# Fitting a nanobody to a bacterial PE-PGRS family protein

The surface that the nanobody covered on its target, a bacterial PE-PGRS family protein, comprised several strands, the end of a helix and the adjoining loops.

Target sequence: MITVNVKPGSKKGPLVQTHDDGTLTIYVPERAVDGKANEAVTKLLAAHLGVPKSRLELVSGATARVKRFRVTP

Starting nanobody: QVQLVESGGGLVQPGGSLRLSCAASGFTFSKSAMTWVRQAPGKGPEWIAVILGNYQFYRTDSTKGRFTISRDNAKNTLYLQMTSLKPEDTALYYCAKGSNTASGFAYRGPGTQVTVSS

Here is the predicted structure of the unmutated complex.
Amino acid sequence: MITVNVKPGSKKGPLVQTHDDGTLTIYVPERAVDGKANEAVTKLLAAHLGVPKSRLELVSGATARVKRFRVTP
Amino acid sequence: QVQLVESGGGLVQPGGSLRLSCAASGFTFSKSAMTWVRQAPGKGPEWIAVILGNYQFYRTDSTKGRFTISRDNAKNTLYLQMTSLKPEDTALYYCAKGSNTASGFAYRGPGTQVTVSS
């Protein structure tokens, strides 16, 4: 499980910050109200991890700031 | 410029152990997710484990309980401790760093060969 704190609608984005506790903060320019933030976060996370996007599954937090992903085989 | 250089591979008998190292330079190592990937002859790449900070948050089932990813941020070095090696672990092992942008390329090293044979 990978825990991501999302900052949507951010001019810092697209940006991934890694924290010492193993959590991430992901800034995306997409706004939450546009419905595109989850796709943008998934794309950035896949690139950050060096895995294909198809191997990432959002397992919780679809409508929340804190999201949890897993890498699927 | 980003550089990743693996070492520590070799020929080992089944049941043996190896520790692979990946020396990193040209980026802020402590802030990057780091990955071990292996590729056996004629097969696609297999993502073995991912570490973020000091936390391993993914590992493949095929190496569960046998391989441990770790890092030493003071030495800019990523490690893979391998135990209970099996012939099916024979592969080229390389470390990788992802991009902080969706359009960037992952960086990988040239790899170190691990061969498990009696």

All structures and binding effects described here were computed, and only experiments could confirm them. Each variant was made from, and compared with, the best design so far, called the incumbent. Nanobody numbering is sequential, and CDR1 to CDR3 are its binding loops.

## 1. G to I at position 98

For G to I at position 98, binding was expected to fall. Neither this CDR3 variant nor the starting design could be placed reliably on the target, so contacts offered no explanation. The starting design remained the incumbent.

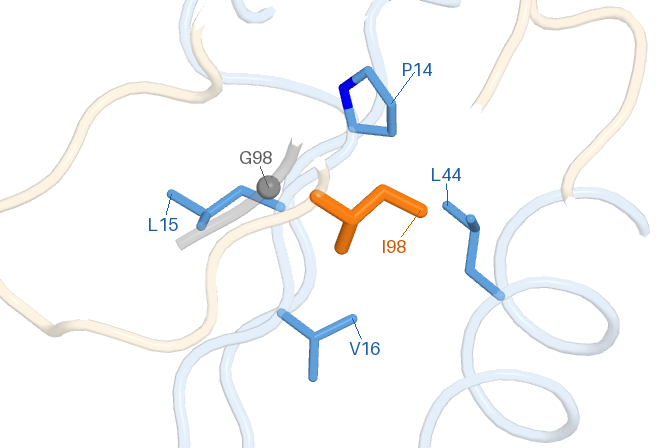
G to I at position 98 near target P14, V16 and L44, with the old binder overlaid on the new pose (old side chain gray, new orange, target blue). Dashes in these pictures mark polar contacts in a single prediction; the description keeps to bonds found in a majority of the models.

## 2. L to I at position 52

The variant with L to I at position 52 was predicted to bind more strongly and became the incumbent. A defined complex emerged, with I52 of CDR2 resting against target I2, T18, G22, L24 and L49. Isoleucine matches leucine in size but branches nearer the backbone, a shape that may have suited this largely hydrophobic patch.

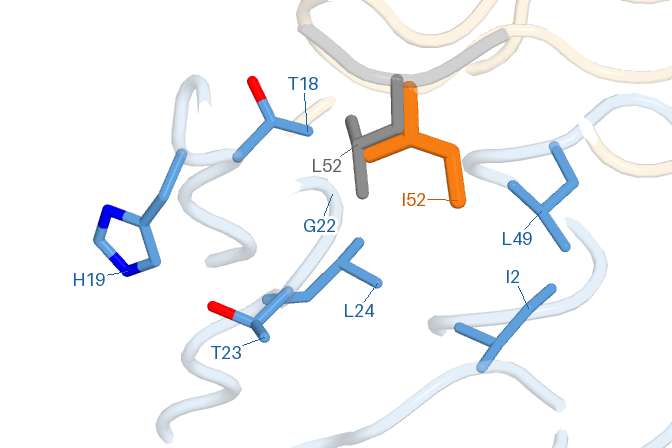
L to I at position 52, with target I2, T18, G22, L24 and L49.

## 3. T to A at position 35

The computed effect of T to A at position 35 on binding was negative. In CDR1, T35 had hydrogen-bonded to the backbone of target L49. Alanine lacks the necessary hydroxyl, perhaps explaining why the binder's placement became uncertain. T35 was kept.

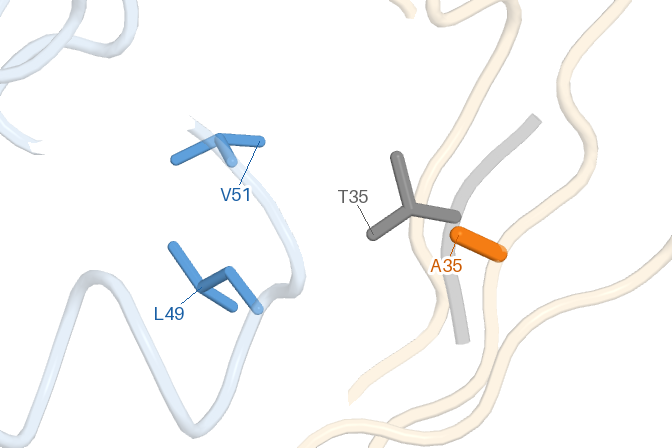
T to A at position 35, with target L49 and V51.

## 4. S to T at position 32 and G to H at position 53

With S to T at position 32 and G to H at position 53, predicted binding suffered greatly. Binder S32 had grazed target T18, and binder G53 had grazed target H19 and D20. Larger side chains may have crowded this approach, since no reliable complex remained. Neither replacement was tested alone, and both were discarded.

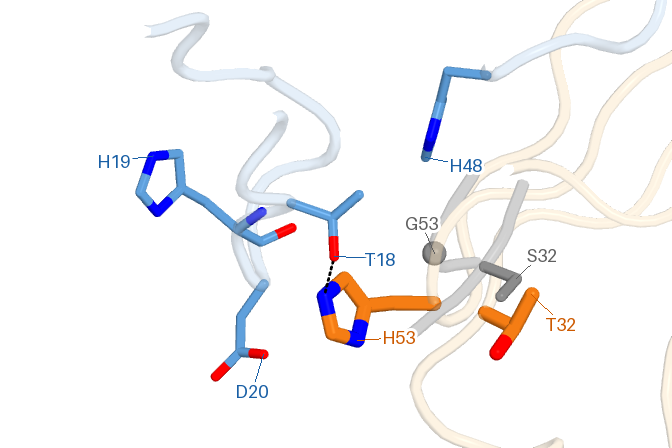
S to T at position 32 and G to H at position 53, with target T18, H19 and D20.

## 5. A to S at position 33 and F to K at position 57

When the binder took on A to S at position 33 and F to K at position 57, its modelled engagement was enhanced. S33 in CDR1 kept alanine's packing against target H48 and added a hydrogen bond to it, as a small hydroxyl side chain can. In CDR2, F57 had touched target M1 and I2, whereas K57 lay against target I2 and G22, plausibly through its hydrocarbon stem.

Elsewhere, framework W47 left target V71 for target P52 and the backbone of G50. Both replacements were carried forward, their separate contributions unknown.

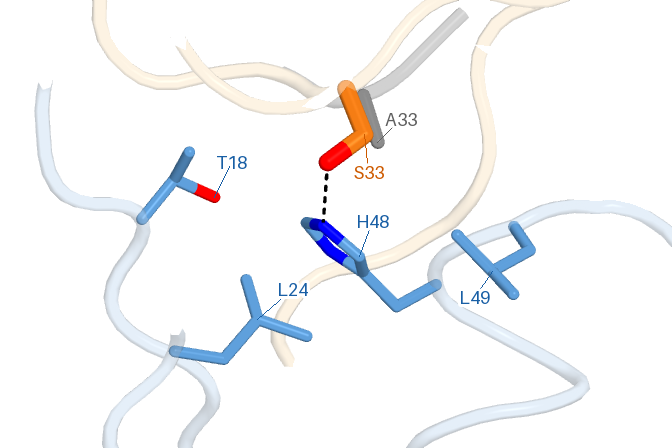
A to S at position 33, with target T18, L24, H48 and L49.

## 6. I to L at position 52 and Y to D at position 55

For I to L at position 52 with Y to D at position 55, binding was expected to hold about level. Binder L52 retained only target I2, and D55 lost tyrosine's contact with target D21. The binder shifted, its S33 leaving target H48 for L49 and its W47 regaining target V71. These new contacts may have offset the losses, and the incumbent stayed.

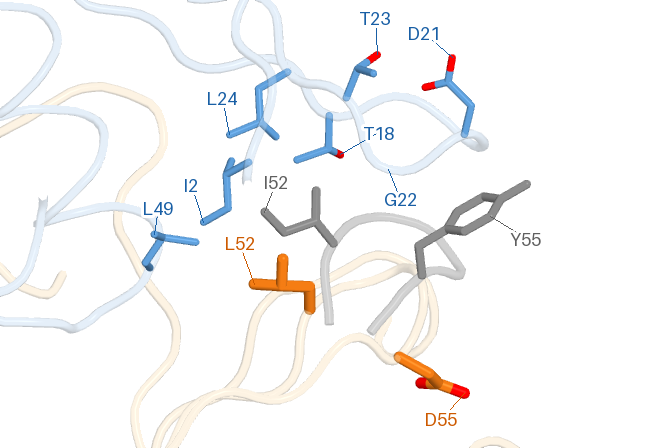
I to L at position 52 and Y to D at position 55, with target I2, D21 and L49.

## 7. I to L at position 52

The variant with I to L at position 52 alone was predicted to bind about as strongly as the incumbent. Leucine kept only target L49, but the binder shifted so that its Y58 met target I2 and its T60 hydrogen-bonded to target R55. Isoleucine's earlier advantage therefore seemed to depend on the surrounding sequence. I52 was retained.

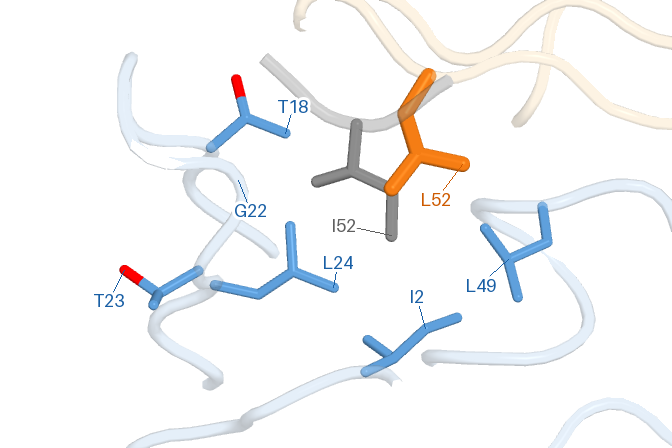
I to L at position 52, with target I2, G22, L24 and L49.

## 8. S to Q at positions 33 and 99

The predicted effect of S to Q at positions 33 and 99 on binding was strongly negative. Binder S33 had hydrogen-bonded to target H48, while the backbone of binder S99 had bonded to that of target A47 and H48. The variant had no dependable placement, suggesting that at least one glutamine was too long to fit beside the helix. Both serines stayed.

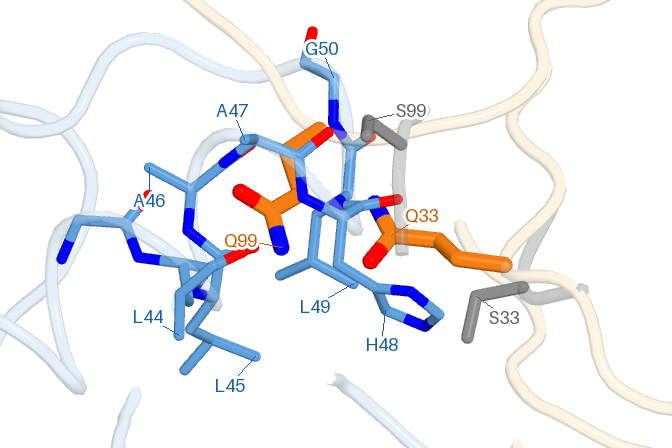
S to Q at positions 33 and 99, overlaid on the earlier design's pose near target A47, H48 and L49.

## 9. G to S at position 98

With G to S at position 98, modelled binding suffered. Glycine had brushed target A47, H48 and G50, whereas serine packed against H48. Neighbouring binder S99 exchanged its backbone-to-backbone bonds with target A47 and H48 for a different bond to H48. As isoleucine had also fared worse, CDR3 may have needed glycine's small size or flexibility. G98 was kept.

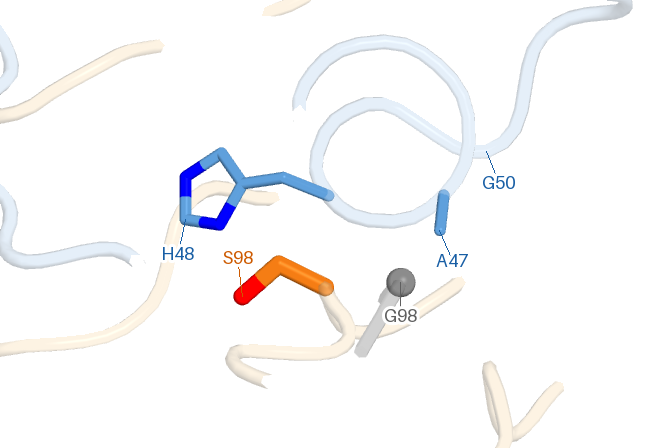
G to S at position 98, with target A47, H48 and G50.

## 10. I to Y at position 52 and G to S at position 53

When the binder took on I to Y at position 52 and G to S at position 53, its predicted engagement was severely impaired. I52 had occupied the hydrophobic patch, with G53 skimming target T18, H19, D20 and G22. The variant could not be positioned with confidence, possibly because of added bulk at either site, and was discarded.

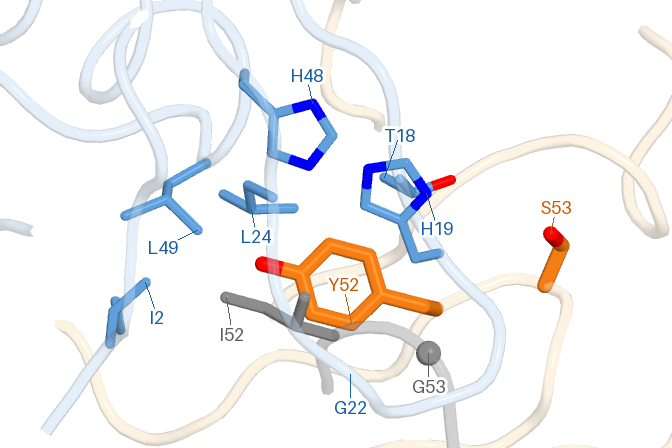
I to Y at position 52 and G to S at position 53, with target I2, T18, H19 and L24.

## 11. Y to V at position 55 and A to P at position 102

For Y to V at position 55 with A to P at position 102, binding was expected to rise. Valine kept tyrosine's contact with target D21 and added G22. In CDR3, proline kept alanine's contact with target P14 and added L44. Broader packing by these compact nonpolar residues may have outweighed a lost backbone bond between binder N100 and target V16. Binder K57 also gained a bond to the backbone of target M1. Both replacements entered the incumbent.

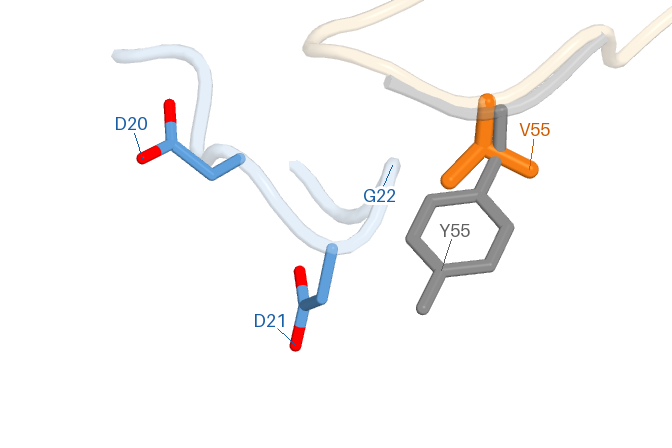
Y to V at position 55, with target D20, D21 and G22.

## 12. Q to P at position 56

The variant with Q to P at position 56 was predicted to bind more strongly and became the incumbent. Neither residue touched the target consistently, so the benefit was probably indirect, perhaps through stiffening of CDR2. Binder W47 moved its hydrogen bond from the backbone of target G50 to that of L49 and packed against target V71, while binder V50 reached target L49.

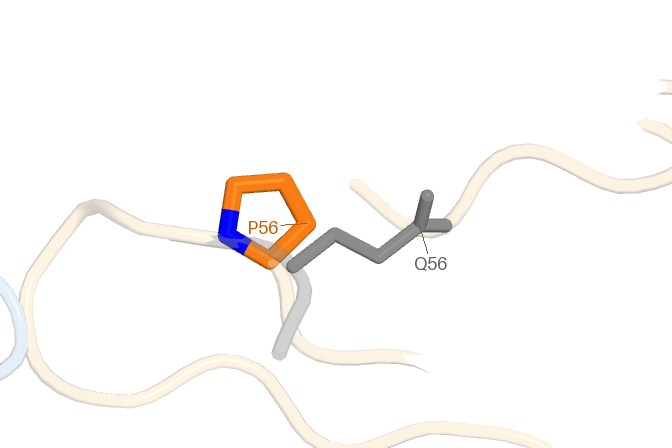
Q to P at position 56, with no target residue near enough to draw.

## 13. N to D at position 100 and S to D at position 103

The computed effect of N to D at position 100 and S to D at position 103 on binding was negative. In the incumbent, N100 packed against target V16, was again bonded to its backbone, and hydrogen-bonded to target H48. D100 only grazed target L44 and H48. Binder S103 had no lasting contact, and D103 formed a salt bridge with target K43, which apparently could not repay the losses. The pair was dropped.

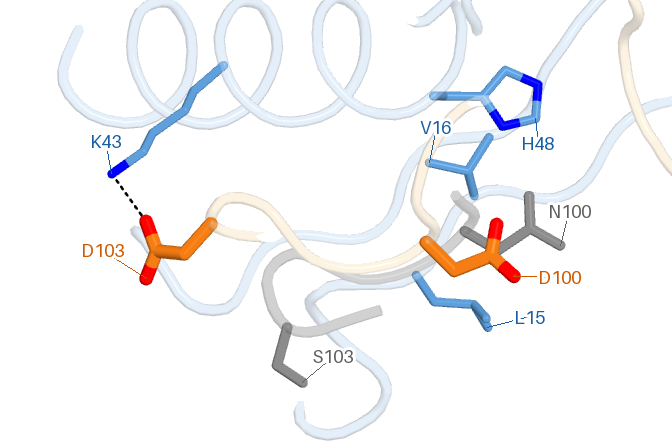
N to D at position 100 and S to D at position 103, with target V16, K43 and H48.

## 14. S to A at position 33 and I to L at position 52

With S to A at position 33 and I to L at position 52, predicted binding suffered greatly. Alanine still touched target H48 but lost the hydrogen bond, while leucine kept target I2 and G22 but lost T18 and L24. Leucine's tolerance in variant 7 pointed toward the missing hydroxyl as a cause, although the background had since changed. The incumbent stayed.

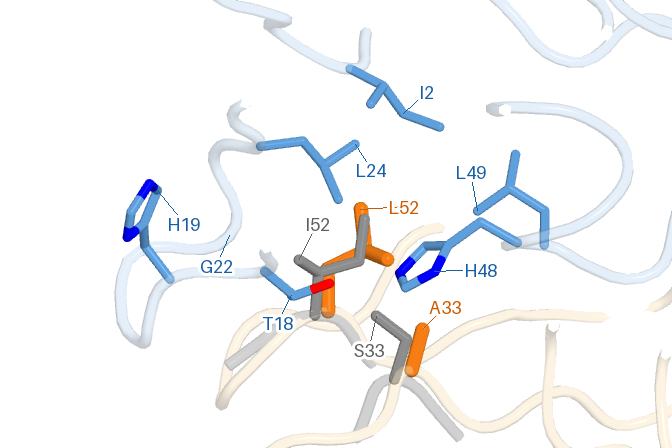
S to A at position 33 and I to L at position 52, with target I2, T18, L24 and H48.

## 15. V to S at position 55

When the binder took on V to S at position 55, its modelled engagement was impaired. Valine had packed against target D21 and G22, which serine scarcely reached. Nonpolar bulk thus appeared useful even beside an acidic loop, and V55 was kept.

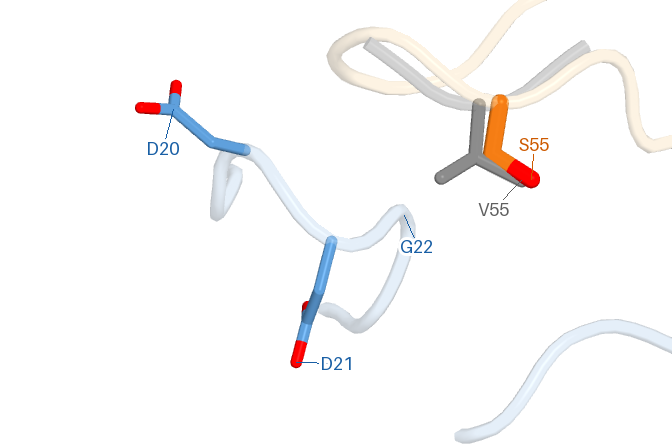
V to S at position 55, with target D20, D21 and G22.

## 16. K to T at position 31 and S to N at position 99

For K to T at position 31 with S to N at position 99, binding was expected to stay about the same. Before and after, these positions bonded to target T18 and H48, respectively, through their own backbones, which probably explained the tolerance. The incumbent was unchanged.

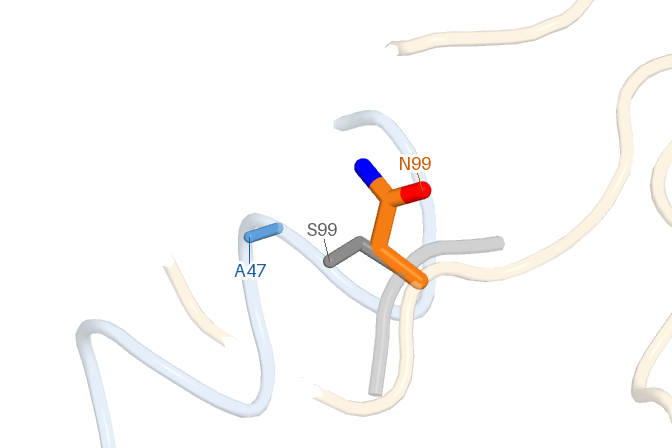
S to N at position 99, with target A47.

## 17. I to S at position 52

The variant with I to S at position 52 was predicted to bind far less strongly than the incumbent and was discarded. Isoleucine had contacted target I2, T18, G22 and L24. Small, polar serine presumably could not cover that patch, and no convincing complex formed.

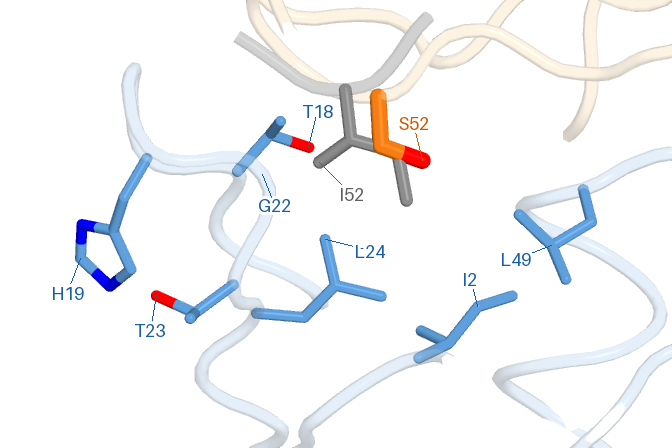
I to S at position 52, with target I2, T18, G22 and L24.

## What the target wants from a binder

The best design was variant 12: QVQLVESGGGLVQPGGSLRLSCAASGFTFSKSSMTWVRQAPGKGPEWIAVIIGNVPKYRTDSTKGRFTISRDNAKNTLYLQMTSLKPEDTALYYCAKGSNTPSGFAYRGPGTQVTVSS

It carried the new residues S33, I52, V55, P56, K57 and P102. Its predicted binding was far better than that of the starting design, and its interface was modelled with moderate confidence.

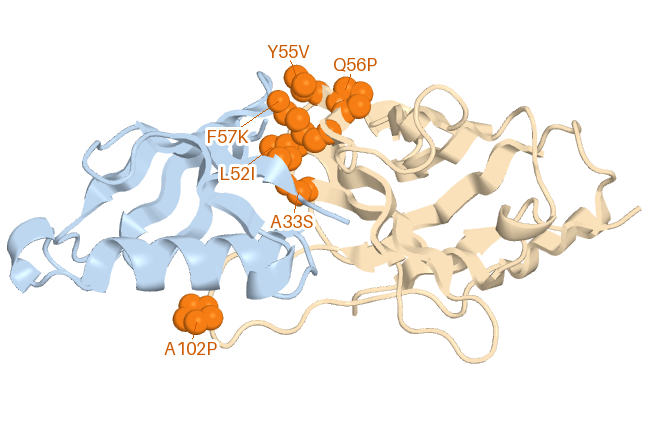
The final complex, with the target pale blue, the binder pale orange and the changed side chains as orange spheres.

The predictions favored a branched aliphatic residue at binder position 52, preferably isoleucine, against target I2 and L24. Beside the helix, they favored small hydroxyl residues at positions 33 and 35, with binder N100 reaching target V16 and H48. Compact nonpolar residues at 55 and 102, proline at 56 and lysine at 57 belonged to the preferred combination. Framework W47 and T60 extended the interface to target V71, while backbone contacts at 31 and 99 allowed some side-chain freedom.

The predictions argued against serine at 52 or 55, alanine at 35, and replacing glycine at 98. Less certainly, because they were tested only in pairs, they also disfavored larger residues at 53, alanine at 33, glutamine at 33 and 99, and aspartate at 100 and 103.